# Fitting a nanobody to a site of aromatic rings, charges and exposed backbone

The target is a bacterial cytoplasmic protein, and its binding site poses a mixed chemical problem. Aromatic side chains that favor burial lie among charged groups and loop backbone that need polar partners. A binder has to cover the former without stranding the latter away from water.

The target sequence: MPTQPLDPLTAREHTSRHRDALEASALCGCFYCLTTFPPTEIQEWWDDETTAVCPHCGVDAIIGDSVVALTPEFLKAMQAYWFQD

The starting binder, a nanobody (VHH): QVQLVESGGGLVQPGRSLRLSCAASGYSISHAQVAWYRQAPGKQRELVASIGFFPSTRYADSVKGRFTISRDNGKNTVYLQMNSLKPEDTAVYYCNVRNKGYWGQGTQVTVSS

Predicted structure:
Amino acid sequence: MPTQPLDPLTAREHTSRHRDALEASALCGCFYCLTTFPPTEIQEWWDDETTAVCPHCGVDAIIGDSVVALTPEFLKAMQAYWFQD
Amino acid sequence: QVQLVESGGGLVQPGRSLRLSCAASGYSISHAQVAWYRQAPGKQRELVASIGFFPSTRYADSVKGRFTISRDNGKNTVYLQMNSLKPEDTAVYYCNVRNKGYWGQGTQVTVSS
């Protein structure tokens, strides 16, 4: 289990071409719509089937709990950093 | 006011190339999900290519290896490079910002001998 915080920029490297990490996760989170779900709910893969698209909102903004502690606070921080309006 | 303007269409012979542009104004496309769709007369509109936020890409099977979607954030523009064009690529091509519902007016591509 990861024990140190990931800043949103560093965490970005785990948000694409990440199928192995997602399939190794118990939960995945979307930091656009802030939902969590098991990797088995992912239905759409981009980048030659290596990058997940959120099954709820359709955005390529998924990260798995194999690489980060998926807390609501972490997902909100990622959302604010990448998608703030 | 948000506008998307497609350009770069035309009449070309099979095997030739075209590059379509989708220039956005009033909205930054640097992190947007943008797609190219096409619609031939009497057919339903179909997805051709999309480019995601970070950026991920997806292509329709019929265009894989021939078409490339890209984005130039400095010009606020998304491109579709279309190589090895075939008559079945003939259509009006539209760009779309997926989660915002913004559409351009379309640009005609005609591939014919």

All structures and binding effects described here come from computation, and none has been measured. Numbering is sequential along each chain and follows no antibody scheme. Each step makes substitutions in the baseline, the best binder so far, and is judged against it.

## Where CDR1 meets CDR2

The first step puts leucine in place of Gln33 and arginine in place of Gly52. In CDR1, Gln33 rests on target Trp46 and hydrogen-bonds to the backbone of target Gly58; in CDR2, Gly52 just grazes target Trp46 and Asp60. The predicted verdict is a severely impaired binder, and the baseline stands. No reliable pose emerges, so crowding by arginine and loss of the glutamine's bond remain only possible causes.

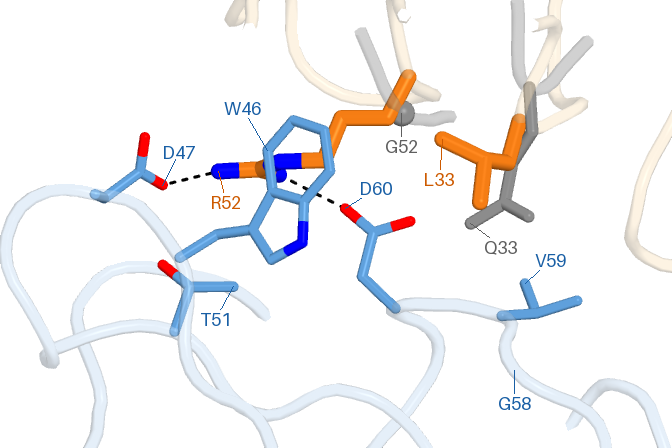
Arginine at 52 and leucine at 33 near target Trp46, Gly58 and Asp60, with old side chains gray, new ones orange and target residues blue. Each close-up shows one of several predicted models, with close polar atoms joined by dashes; a bond that most other predictions lack is treated as absent in the text.

Next comes serine in place of Phe54, which lies against target Arg12, Phe31, Asp60, Ala61, Trp82 and Phe83. The substitution is a predicted improvement for binding and enters the baseline. Ser54 keeps the backbone hydrogen bonds to target Arg12 and Asp60 and touches target Thr15 and Ser16. Binder Phe53 now reaches Arg12, and binder His31 meets Trp82. A small neighbor may let one ring settle where two were competing.

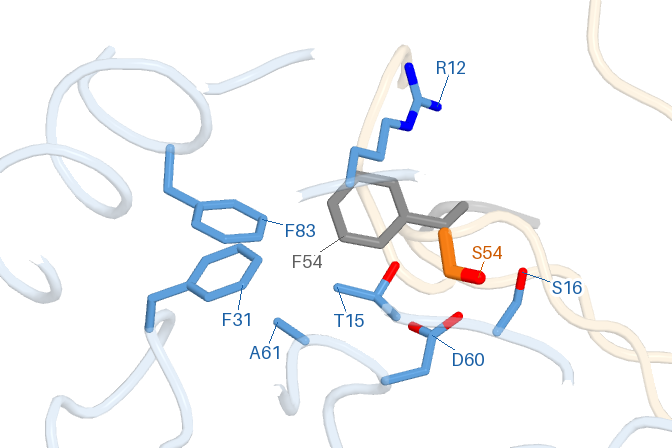
Serine in place of Phe54, with target Arg12, Thr15, Ser16 and Asp60.

The following step tries glycine in place of Phe53, which now contacts the target's aromatic cluster of Phe31, Trp82 and Phe83, along with Arg12, Thr15, Asp60 and Ala61. In the model this variant behaves as a badly compromised binder and is set aside. It cannot be placed with confidence, plausibly because removing the ring empties a hydrophobic pocket.

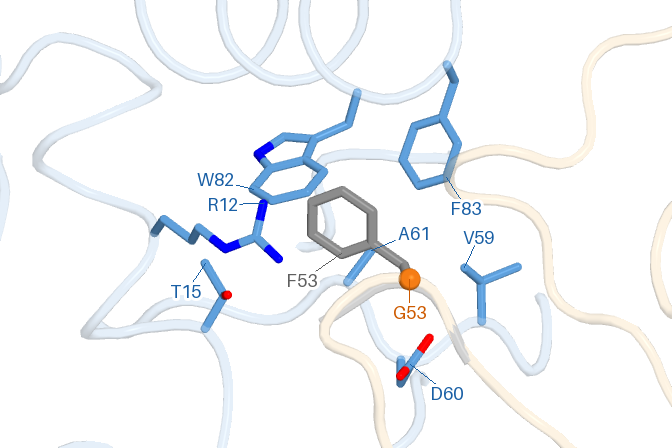
Glycine in place of Phe53, with target Ala61, Trp82 and Phe83.

Glutamate in place of Gln33 is paired with aspartate in place of Pro55. Here Gln33 bonds to target Gly58 and Asp60 and touches Val59, while Pro55 only skims the target. The pair is likely a wash and is not kept. Glu33 rests on target Trp46 without the amide's hydrogen bonds, and Asp55 forms a salt bridge with target Arg12. A loss and a gain may cancel.

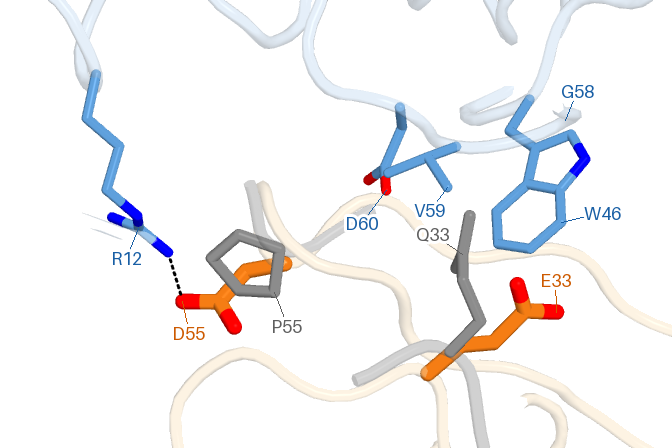
Glutamate at 33 and aspartate at 55, with target Arg12, Trp46, Gly58 and Asp60.

## CDR2 between Trp46 and the aromatic cluster

Serine in place of Gly52 comes with tyrosine in place of Arg58. The glycine makes only glancing contact, whereas the arginine pairs with target Glu44 and leans on Trp46. Relative to the baseline, the computed association weakens greatly, and both are dropped. Tyr58 keeps only the Trp46 contact. Ser52 bonds to target Asp60 while binder Phe53 loses its hold on that residue, suggesting that even a small side chain at 52 could disturb the loop.

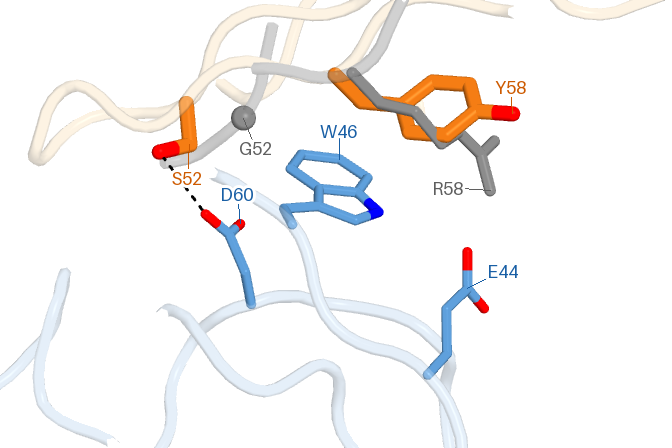
Tyrosine at 58 and serine at 52, with target Glu44, Trp46 and Asp60.

Leucine in place of Phe53 exchanges the ring in the aromatic cluster for a branched aliphatic group. This interface is predicted to bind far worse, so phenylalanine stays. Leucine still meets target Phe31, Trp82 and Phe83 but no longer lies against Arg12, Thr15, Asp60 or Ala61. Hydrophobicity alone seems insufficient without the ring's breadth.

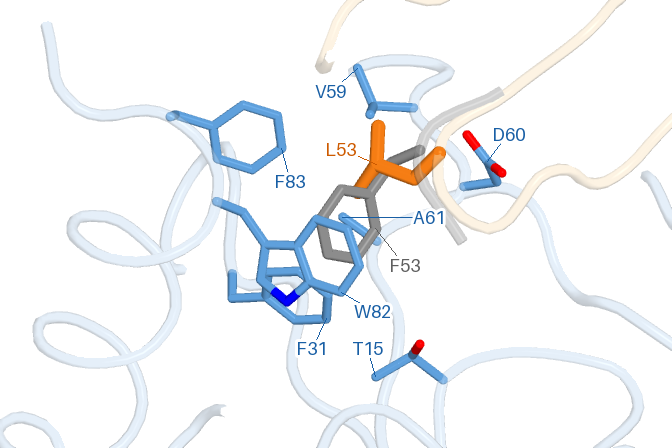
Leucine in place of Phe53, with target Phe31, Trp82 and Phe83.

## The rim of the interface

The next variant has leucine in place of His31, which touches target Trp82, and asparagine in place of Thr57, which bonds to target Asp47 through both backbone and side chain. The computed verdict is an equivalent binder, leaving the baseline unchanged. Leu31 still covers Trp82, and Asn57 retains the backbone bonds. Such bonds need no particular side chain, which may explain the tolerance at 57.

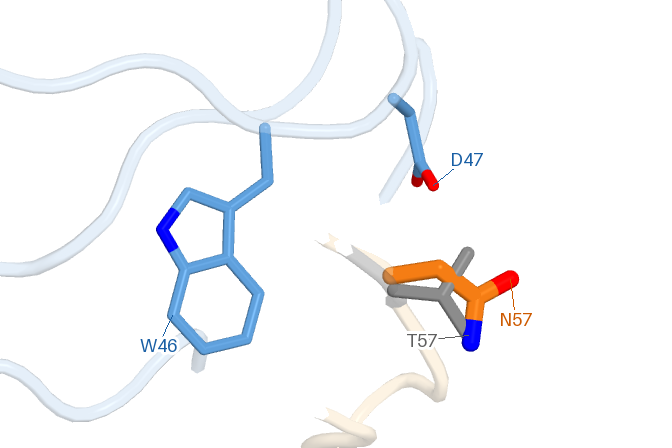
Asparagine in place of Thr57, with target Trp46 and Asp47.

Aspartate in place of Pro55 returns, now with isoleucine in place of Lys100 in CDR3. The proline brushes target Arg12, Ser16, Asp47 and Asp60; the lysine has no steady partner. Together they are a predicted improvement for binding, and both are carried forward. Asp55 only grazes Arg12 and Asp60, and Ile100 makes no lasting contact. Elsewhere, binder Arg98 gains a bond to the backbone of target Cys57, but other bonds lapse. Attraction between Asp55 and Arg12 may help, though the contacts offer no clear explanation.

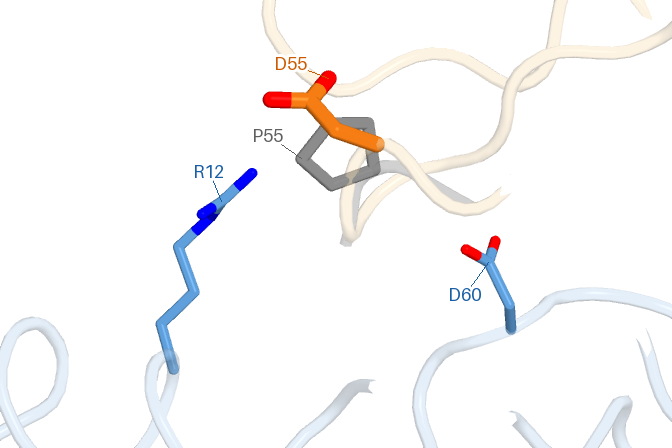
Aspartate in place of Pro55, with target Arg12 and Asp60.

## The start of CDR2

Leucine in place of Ser50, which rests on target Trp46, accompanies methionine in place of Phe53 in the aromatic cluster. The modelled variant behaves as a much poorer binder and is discarded. Leu50 keeps the Trp46 contact, and Met53 reaches the target's rings but gives up packing against Arg12, Thr15 and Ala61. The resemblance to leucine at 53 points to the missing ring, although bulk at 50 may contribute.

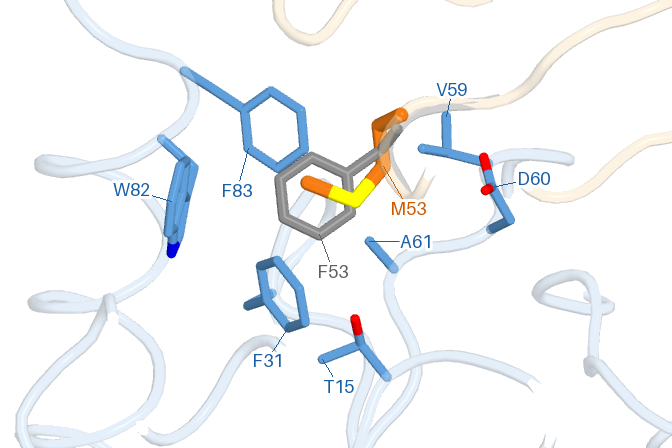
Methionine in place of Phe53, with target Phe31, Trp82 and Phe83.

Glycine in place of Ser50 is then combined with arginine in place of Gly52, both positions lying beside target Trp46. This is likely a major setback, and the baseline holds. Gly50 nearly loses Trp46. Arg52 spreads over target Trp46, Val53 and Asp60 and bonds to the backbone of Gly58, while binder Gln33 loses its own contacts there. The arginine appears to displace an existing partner.

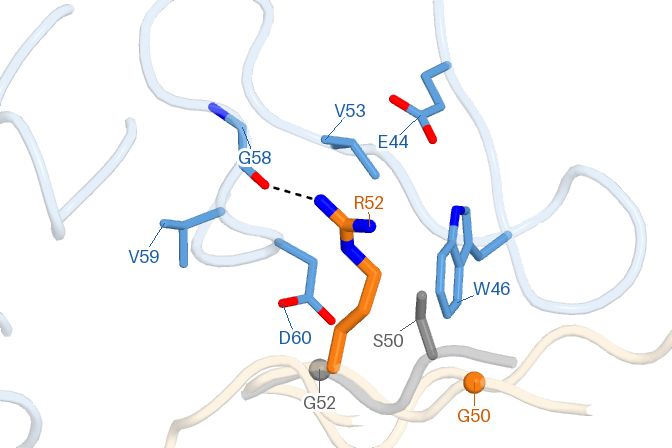
Arginine at 52 and glycine at 50, with target Trp46, Val53, Gly58 and Asp60.

## Along the target's loop backbone

Methionine in place of Thr57 comes with tyrosine in place of Arg98. Thr57 holds target Asp47 through its backbone; Arg98 bonds to the backbone of target Cys57 and touches Gly58. The pair strengthens the predicted association and joins the baseline. Both new residues preserve those hydrogen bonds, and Tyr98 lies against target Val59. Nonpolar contact from the ring is a plausible benefit, but neither substitution is tested alone.

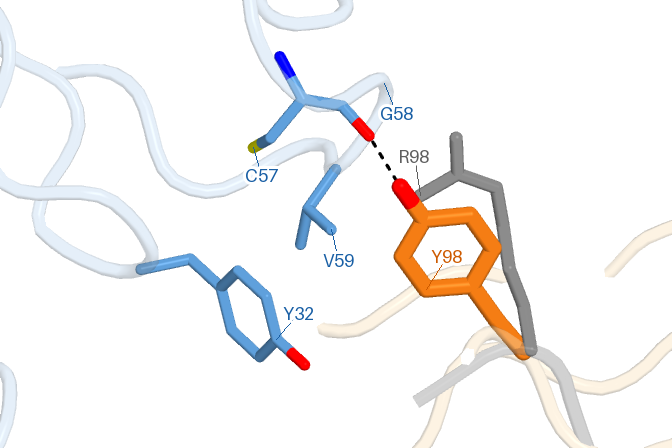
Tyrosine in place of Arg98, with target Cys57, Gly58 and Val59.

Next are tyrosine in place of Ser28, which has no stable contact, and histidine in place of Gln33, which spans target Trp46 and Gly58. The interface is expected to bind far worse, and neither is retained. Tyr28 finds no partner. His33 keeps Trp46 but loses the bond to Gly58, and the backbone-to-backbone bond between binder Met57 and target Asp47 also goes. Since glutamate lacked the Gly58 bond in a neutral pair, histidine's rigid shape may be the greater problem.

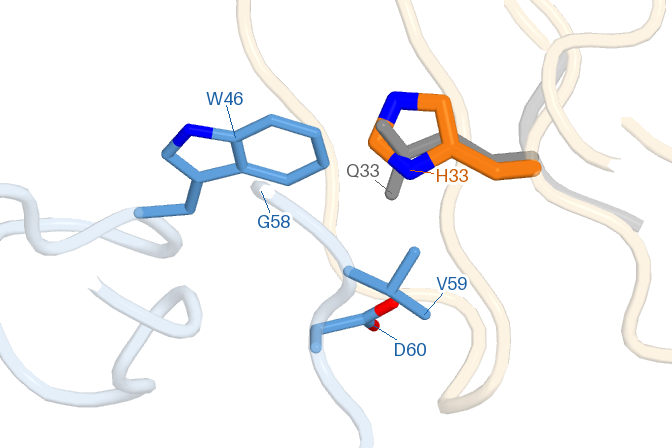
Histidine in place of Gln33, with target Trp46, Gly58 and Val59.

## Around target Trp46

Lysine in place of Arg58 keeps the positive charge of a residue that contacts target Glu44 and Trp46. The predicted verdict is an equivalent binder, so the baseline keeps arginine. Lys58 touches Trp46 without forming the salt bridge, which suggests that this ion pair adds little.

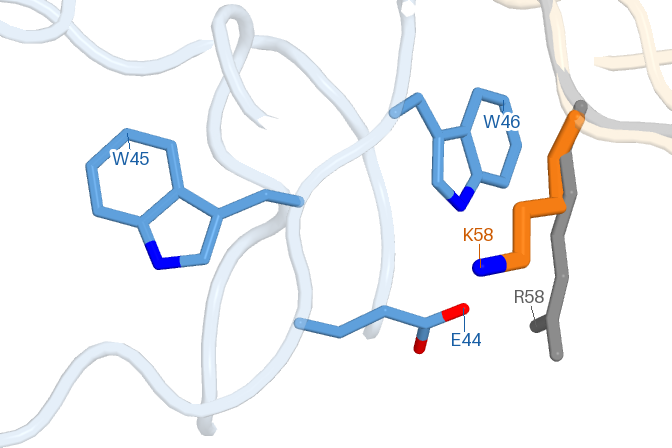
Lysine in place of Arg58, with target Glu44, Trp45 and Trp46.

Leucine in place of Gly52 adds a side chain where the binder only brushes target Trp46 and Asp60. It is a large computed setback for binding and is rejected. No dependable pose is found. This single substitution, in agreement with the serine and arginine pairs, implies that the position lacks room or needs glycine's backbone freedom.

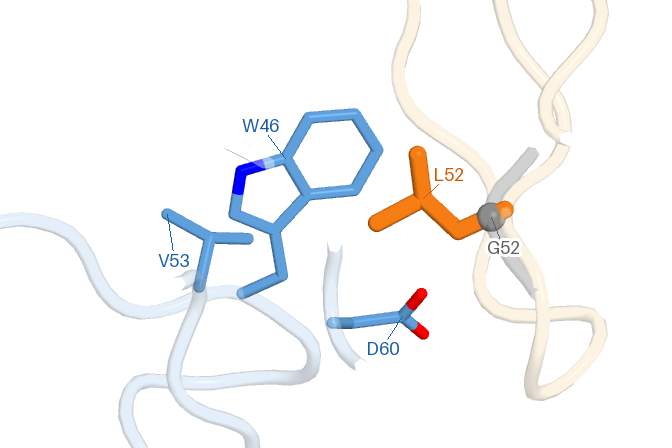
Leucine in place of Gly52, with target Trp46, Val53 and Asp60.

Lysine in place of Ser56 alters a residue that nestles against target Trp46 and Thr51 and hydrogen-bonds to Asp60. The variant is modelled as a severely compromised binder, and serine stays. Its binding arrangement is uncertain. Although lysine could attract the aspartate, it is probably too long for a space that suits a hydroxyl.

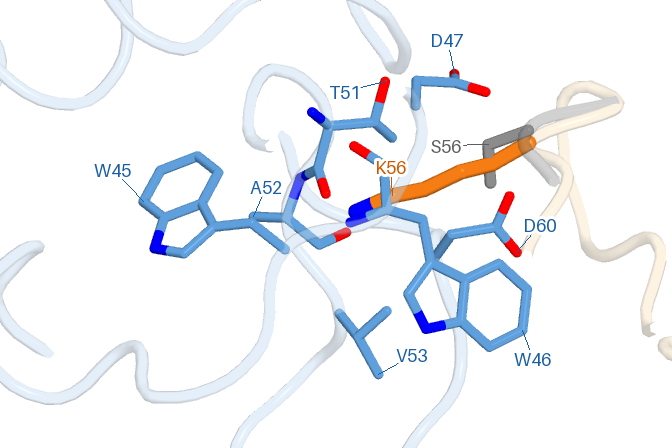
Lysine in place of Ser56, laid onto the earlier design's pose, with target Trp46, Thr51 and Asp60.

Histidine in place of Arg58, the partner of target Glu44 and Trp46, is joined by lysine in place of Ile100, which has no steady contact. The pair is likely an improvement and becomes the baseline. His58 rests on Trp46 with no salt bridge, and the restored Lys100 remains unengaged. A compact ring may suit the indole, but no new contact explains the gain, and the credit cannot be divided.

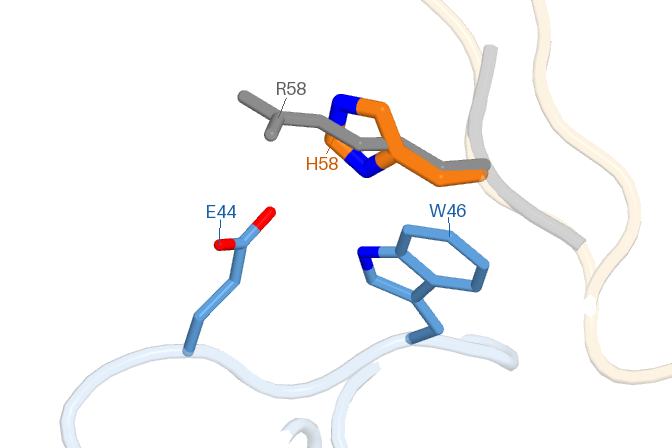
Histidine in place of Arg58, with target Glu44 and Trp46.

## The CDR2 tip and CDR3

Glycine in place of Ser54 removes a side chain that touches target Thr15 and hydrogen-bonds to Asp60. The predicted association weakens, and serine is kept. Gly54 retains only the backbone bond to Asp60. Binder Phe53 loses target Thr15 and Ala61, and binder Asp55 loses the salt bridge to Arg12 that it makes in this baseline. Serine probably helps hold its neighbors in position.

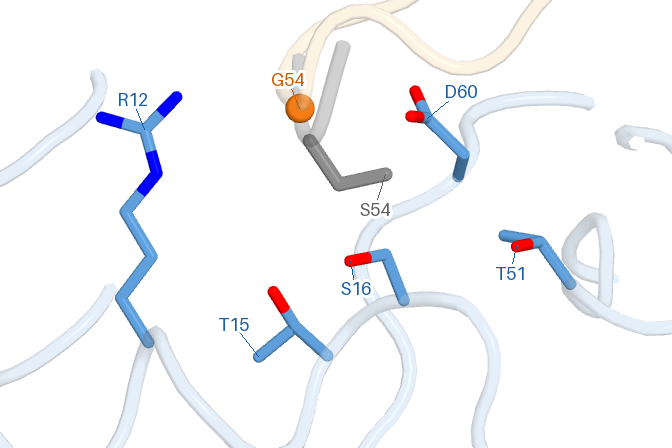
Glycine in place of Ser54, with target Arg12, Thr15 and Asp60.

Leucine in place of Phe53, at the aromatic cluster, is now paired with tryptophan in place of Tyr98, which bonds to target Cys57 and covers Gly58 and Val59. The interface is computed to bind far worse, and both are dropped. Leu53 loses target Arg12 and Thr15, and binder Ser54 loses its bonds to Asp60. Trp98 meets target Tyr32, Val59 and Phe83 but forfeits the Cys57 bond. Leucine alone is already costly, so tryptophan's effect is unresolved.

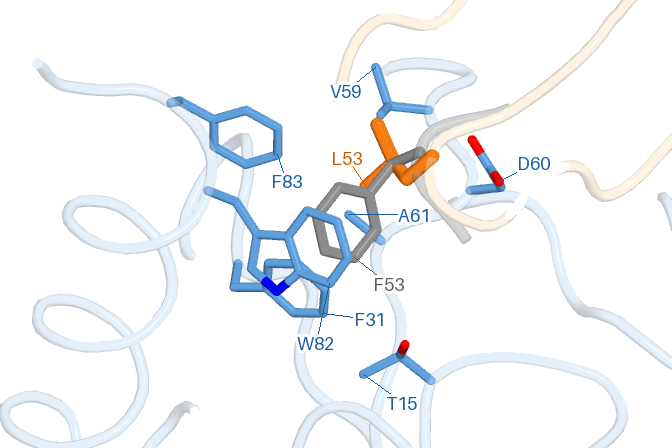
Leucine in place of Phe53, with target Thr15, Phe31, Trp82 and Phe83.

## The interface as a whole

The best design carries Ser54, Asp55, Met57, His58 and Tyr98 as its differences from the start. It is predicted to bind far better than the starting nanobody, and its interface is modelled with confidence.

Its sequence: QVQLVESGGGLVQPGRSLRLSCAASGYSISHAQVAWYRQAPGKQRELVASIGFSDSMHYADSVKGRFTISRDNGKNTVYLQMNSLKPEDTAVYYCNVYNKGYWGQGTQVTVSS

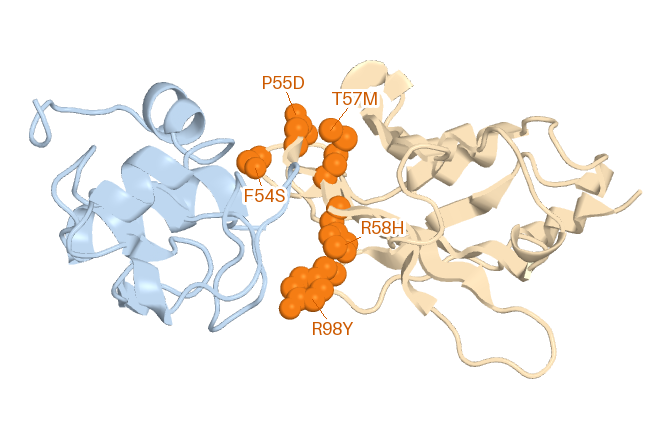
The whole final complex, target pale blue and binder pale orange, with side chains that differ from the start as orange spheres.

The predictions favor a binder centered on CDR2, with phenylalanine at 53 filling the target's cluster of Phe31, Trp82 and Phe83. Around that ring they favor small residues: glycine at 52, and serines at 54 and 56 that hydrogen-bond to target Asp60. Binder Gln33, Ser50 and His58 cover target Trp46, with no apparent need for a salt bridge to Glu44. Binder Gln33 and Tyr98 supply hydrogen bonds to the target's loop backbone, and Asp55 complements target Arg12, although the support for Asp55, Met57, His58 and Tyr98 comes only from paired substitutions. Position 57 binds through its backbone and accepts varied side chains.

The modelled outcomes argue against an aliphatic residue or glycine at 53, a second phenylalanine or a glycine at 54, a side chain at 52, a long cation at 56 and, less certainly, histidine at 33.